# Mutating a helical minibinder against a cupin domain

The starting design is a helical minibinder of 88 residues, set against a cupin type-2 domain-containing protein from Synergistota.

Target: MSKGAVLAGRLADLPLGASHAPGIEKRVVFSPGNHWGDYVARHFRVDAGVTTPFHSHPWPHYMFILAGRCKGTIDGAVHQLEGGCWAFVPPDVEHSFENTGDSAFEFICIVPPEGDPEAAN

Starting design: SSEYYFELQRLTVQLEKLPPGDPEFLKIAKQLEDLLKRMPPKMKRQKKDLAKKAIEYAKAASSPDPESQKKAEKLAEEVFAMFALMQI

A model of the two together, with the target as the first chain:
């Protein structure tokens, strides 16, 4: 183990990801180069009123909702999500998440390394 | 099909890491042009639009000219916002 490894901290103190959009913040929590060899765990913070694109990709999402409220459309079905909920998006399934609350929607999203090439090395 | 998506991601990350004016921008632009030509007709427009915008960015970013660098800065904002939205 290298000296000075950080083993605990606040999510908000993690570096903002290199790519980001207005109203959406991504921070890598764990990755192959950072405590977890085979997966990438990302924290997302989505501002009130923001809706993510309706799209699909060839990797899954494993999601844990930390705070806020969201309407998740996954494979055409609507799910009302809030802190304490989980969600799974299968590979190649269309999905979108709309922050329906008046505060930030926050979640952890775990993907295989191919799902986050910025963090995979 | 998914192979094209992964290559688009890989090339976009490479653009993110390059310093202004790096000649590698032109090599990546060529790879993106080749990728765009190989994308199947059913590939969603969102992915094709990212590739097109990334090519514009890479070409502007490769030039040391101040006007090209100013253009590159605006294009980078667009490219990397599009890229971030695709990761959710």
């Amino acid at each position: 183990m290298s000296k000075g490894a950080v083993l605990a901290g606040r999510l908000a103190d993690l570096p903002l990801g290199a790519s980001h959009a207005p109203g959406i913040e991504k921070r890598v929590v764990f990755s192959p180069g950072n405590h977890w060899g085979d997966y990438v765990a990302r924290h997302f913070r989505v501002d009130a009123g923001v809706t993510t694109p309706f799209h699909s990709h060839p990797w899954p999402h494993y999601m844990f909702i930390l705070a806020g409220r969201c309407k998740g459309t996954i494979d055409g079905a609507v799910h009302q999500l809030e802190g304490g909920c989980w969600a799974f998006v299968p590979p190649d399934v269309e999905h979108s998440f709309e922050n329906t609350g008046d505060s930030a929607f926050e979640f952890i999203c775990i993907v295989p390394p191919e799902g986050d090439p910025e963090a995979a090395n | 099909s998914s192979e094209y998506y992964f290559e688009l991601q890989r090339l976009t990350v490479q653009l993110e890491k390059l310093p202004p004016g790096d000649p590698e921008f032109l090599k990546i632009a060529k790879q993106l042009e080749d990728l765009l030509k190989r994308m199947p007709p059913k590939m969603k427009r969102q992915k094709k639009d990212l590739a097109k915008k990334a090519i514009e960015y890479a070409k502007a970013a490769s030039s040391p000219d101040p006007e090209s660098q100013k253009k590159a800065e605006k294009l980078a904002e667009e490219v990397f916002a599009m890229f971030a939205l695709m990761q959710i």

All structures and binding outcomes here come from computer prediction; none is an experimental measurement.

The binder's first helix lies along the target's H57–W59 and E114–E118 stretches. From its third helix, K44 pairs with target E94 and K47 hydrogen-bonds to the backbone of target S56. Its fourth helix runs past target S19–A21, and the terminal I88 rests against target I24, F44 and T52.

Each mutant is compared with the template, the best design so far.

## V to R at position 13, L to Y at position 85

Predicted affinity falls sharply. In the template, V13 lies against target P117 and E118, and L85 against target A21 and P53. The larger, more polar replacements may fit poorly, but the mutant cannot be placed reliably enough to tell.

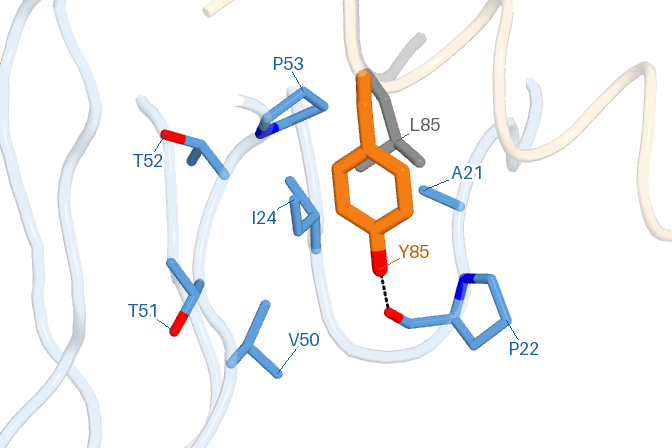
L to Y at position 85 near target A21, I24 and P53, with the old side chain gray, the new one orange and target residues blue. Only one of the repeated predictions is pictured each time, with dashes for its possible hydrogen bonds; a bond that most other predictions lack is treated as absent in the text.

## K to S at position 47, A to K at position 81

Predicted affinity barely moves, and the template stays. S47 loses lysine's hydrogen bond to target S56, while K81 touches target A21 as alanine did. That bond may be dispensable, or offset by new packing nearby.

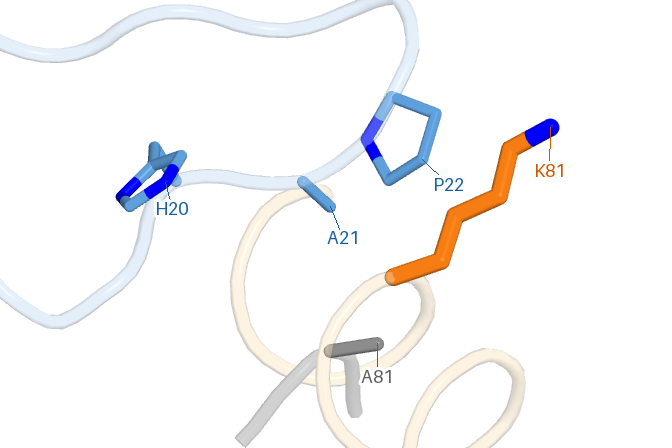
A to K at position 81, with target H20, A21 and P22.

## F to Y at position 6, S to N at position 68

The calculation has no real preference, so neither mutation is kept. Y6 meets the same target residues as phenylalanine, P58, W59 and E114, suggesting that either ring serves. Position 68 makes no lasting target contact.

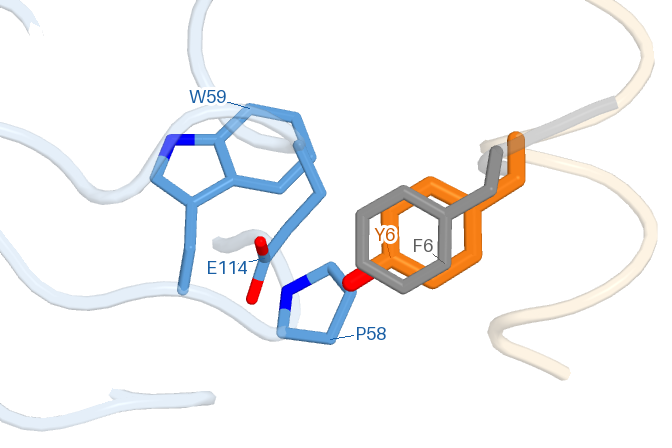
F to Y at position 6, with target P58, W59 and E114.

## K to Y at position 47, A to S at position 81

Predicted affinity rises, and this mutant becomes the template. Y47 preserves the hydrogen bond to target S56 and adds packing against target H55, a plausible benefit of an aromatic ring. S81 only grazes the target. The binder's Q46 also gains hydrogen bonds to target S56 and E94, although K44 loses its salt bridge.

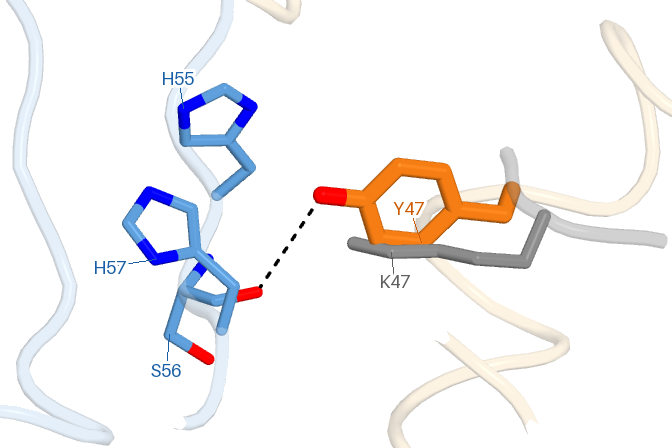
K to Y at position 47, with target H55, S56 and H57.

## Q to T at position 87, I to H at position 88

This pair is strongly disfavored by the calculation, which finds no dependable binding arrangement. The template's Q87 hydrogen-bonds to target K26, and I88 nestles among target I24, F44, T52, F97 and F107. Threonine may be too short for the first role, and histidine too polar for the second.

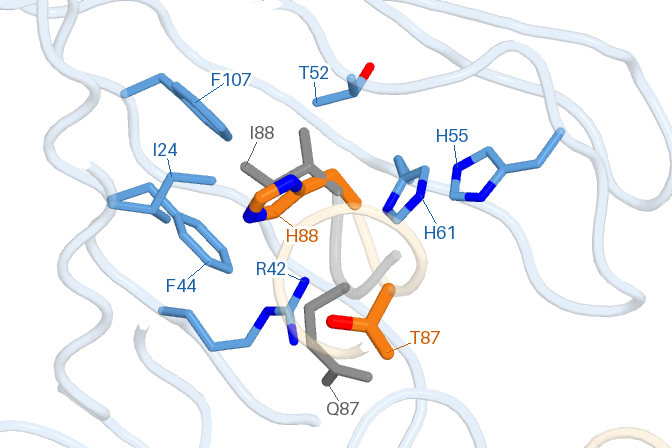
I to H at position 88 and Q to T at position 87, with target I24, R42, F44 and F107.

## Y to T at position 5, R to F at position 10, F to Q at position 83

Predicted affinity is lower. Y5 spans target H57, P58 and W59, whereas T5 reaches only W59. F10 just brushes target P117, and Q83 keeps phenylalanine's contact with target S19. Losing the broad ring at position 5 is a likely cost.

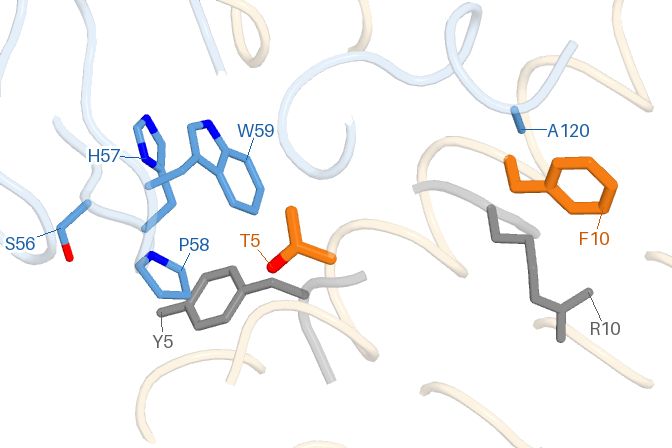
Y to T at position 5 and R to F at position 10, with target H57, P58 and W59.

## Q to I at position 46, F to L at position 83, I to V at position 88

Predicted affinity drops steeply. I46 cannot make glutamine's hydrogen bonds to target S56 and E94, and L83 leaves target S19. V88, one carbon shorter than isoleucine, stays in the pocket but loses target I24. Any of these losses could contribute.

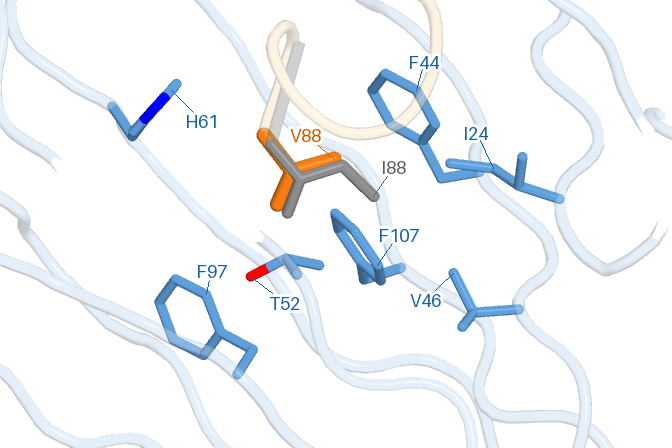
I to V at position 88, with target I24, F44, F97 and F107.

## Q to L at position 9, I to Q at position 88

These mutations are expected to hurt badly, and no trustworthy complex emerges. Leucine cannot reproduce Q9's hydrogen bond to the backbone of target E114. Q88 would put an amide among nonpolar side chains, probably an expensive burial.

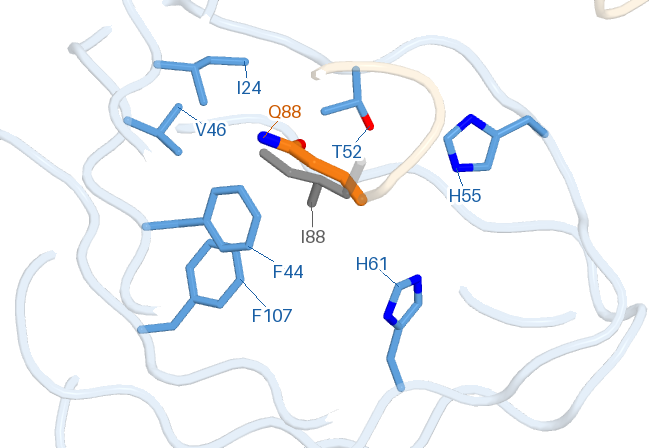
I to Q at position 88, with target I24, F44 and F107.

## E to S at position 16, Q to R at position 46, A to Q at position 84

Predicted affinity is much lower. S16 gives up glutamate's contacts with target A18 and S19. R46 forms a salt bridge with target E94 but no longer packs against target H55. Q84 touches target S19 as well as H20, and may crowd a loop that alanine fits closely.

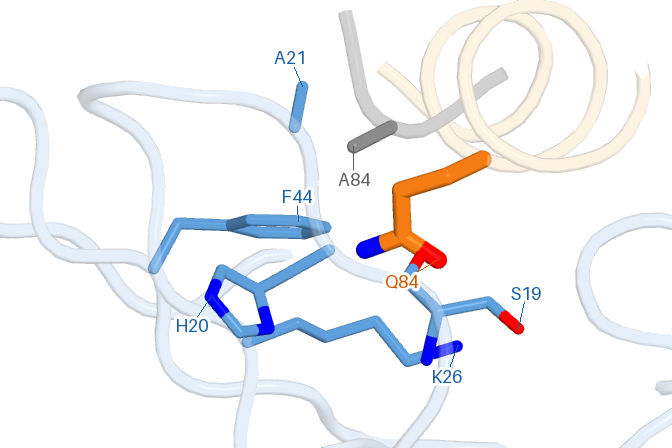
A to Q at position 84, with target S19, H20 and A21.

## Q to F at position 9, Q to D at position 46

The calculation favors this mutant, which replaces the template. F9 gives up the hydrogen bond to target E114 but offers target W59 and P117 a nonpolar ring, well suited to tryptophan and proline. D46 retains glutamine's contacts with target H55 and S56. It sits near the like-charged target E94, but the binder's R45 now pairs with that glutamate, perhaps easing the repulsion.

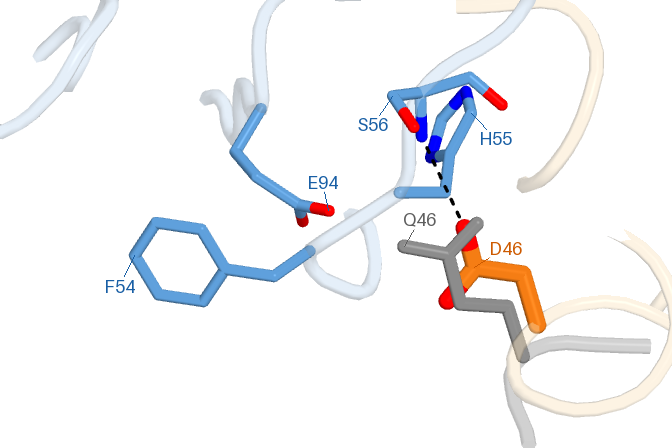
Q to D at position 46, with target H55, S56 and E94.

## Y to E at position 47, S to L at position 81

Predicted affinity falls. Y47 only lightly touches target H55–H57 in this template, and E47 loses even that. L81 packs against target A21, but the salt bridge from binder R45 to target E94 disappears. Added negative charge beside the binder's D46 may unsettle this patch.

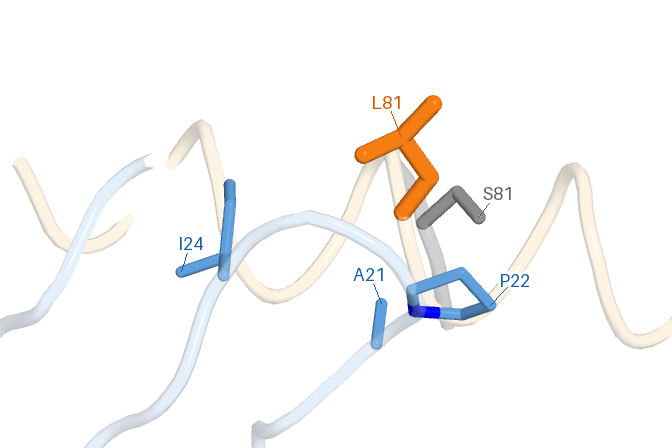
S to L at position 81, with target A21, P22 and I24.

## F to Y at position 6, T to I at position 12, E to K at position 73

Together these mutations are expected to help, and all pass into the template. Y6 keeps phenylalanine's contacts with target E114 and P117, while positions 12 and 73 stay off the interface. The contacts do not explain the gain, and the same mutation at position 6 was earlier part of a neutral pair.

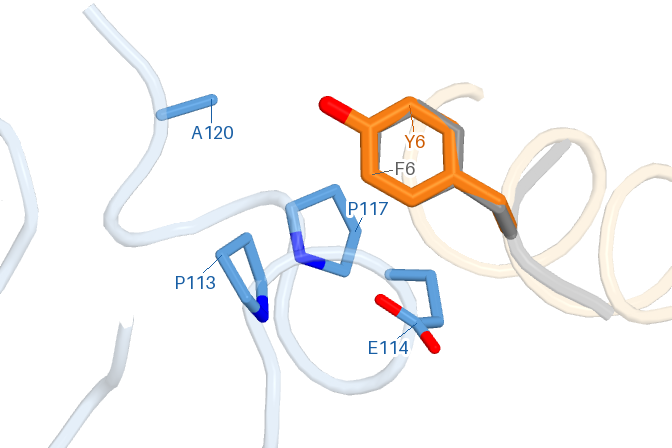
F to Y at position 6, with target P113, E114 and P117.

## Y to H at position 5, K to L at position 42, I to T at position 88

A large fall in predicted affinity follows. H5 loses target H57, and L42 forfeits lysine's salt bridge with target D92. T88 still makes backbone hydrogen bonds but loses target I24, F97 and F107, suggesting that those bonds cannot substitute for a filled pocket.

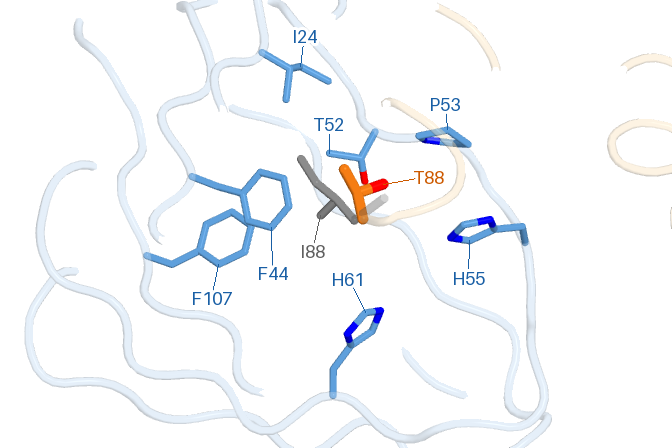
I to T at position 88, with target I24, F44, T52 and F107.

## S to D at position 1, M to Q at position 86

The calculation disfavors this mutant. Position 1 skims target P58 with either side chain. M86 packs against target P53 and H55, whereas Q86 only hydrogen-bonds to H55, so lost nonpolar contact is a plausible cause.

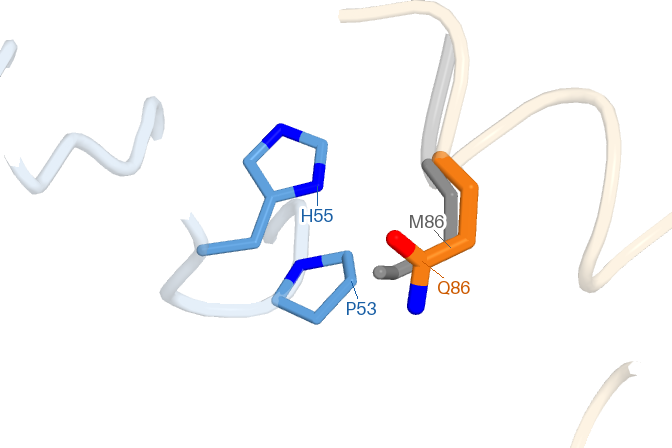
M to Q at position 86, with target P53 and H55.

## Y to L at position 4, R to E at position 10, M to Y at position 86

Predicted affinity is higher, making this the new template. Position 4 stays clear of the target, and E10 touches target P117 as arginine did. Y86 loses target H55 but keeps P53, a good partner for an aromatic ring. The binder's Y6 also shifts from target P117 to P58 and W59. No single mutation can be credited.

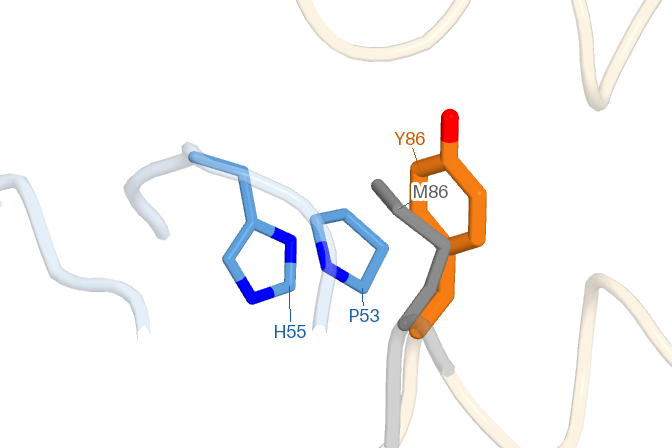
M to Y at position 86, with target P53 and H55.

## Y to E at position 5, D to T at position 46

Predicted affinity falls a long way. E5 loses tyrosine's contact with target H57 and brings a charge against target P58 and W59. T46 still touches target H55 but lacks aspartate's hydrogen bond to S56, and the binder's R45 loses its salt bridge. Both patches appear weakened.

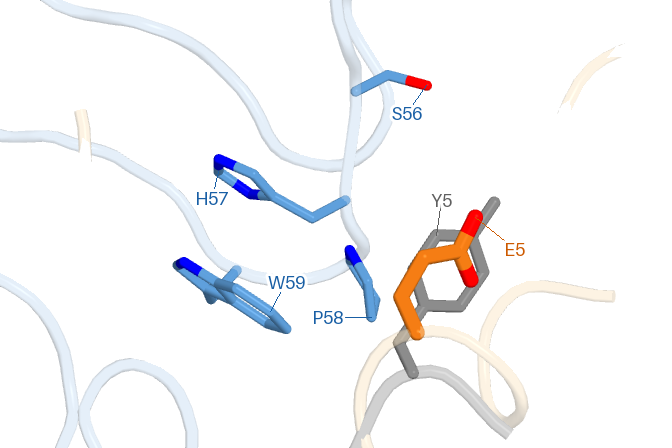
Y to E at position 5, with target S56, H57, P58 and W59.

## What the target wants from a binder

The best design is the template formed by the mutations at positions 4, 10 and 86. Its interface is confidently modelled, and its predicted affinity is far higher than at the start.

Final design: SSELYYELFELIVQLEKLPPGDPEFLKIAKQLEDLLKRMPPKMKRDYKDLAKKAIEYAKAASSPDPESQKKAKKLAEEVFSMFALYQI

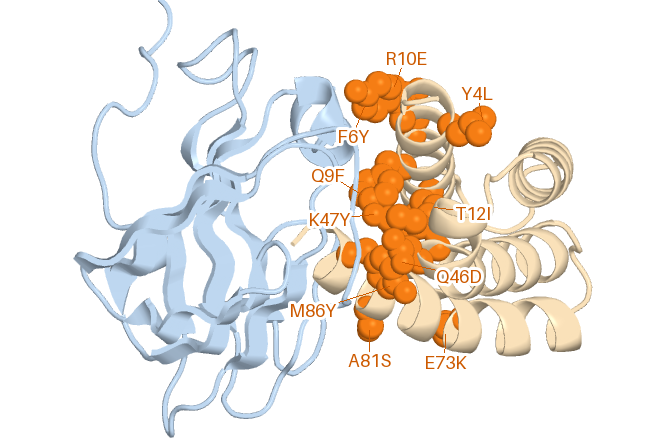
The final complex, with the target pale blue, the binder pale orange and side chains that differ from the start as orange spheres.

Because mutations came in groups, individual preferences are inferences. The predictions favor isoleucine at binder position 88, filling the pocket of target I24, F44, F97 and F107. They also favor aromatic rings at positions 5, 6 and 9, covering the target's H57–W59 stretch and P117.

Beside target H55 and S56, the calculation prefers a hydrogen-bonding aspartate or glutamine at binder position 46 and tyrosine at 47, with R45 pairing with target E94. On the fourth helix, it favors a small residue at 84, nonpolar surface at 85 and 86 against target P53, and Q87 reaching target K26.

The changes to avoid, by these predictions, are smaller or more polar side chains at binder position 88 and replacements for Y5 that lose target H57. Every mutant carrying either was disfavored.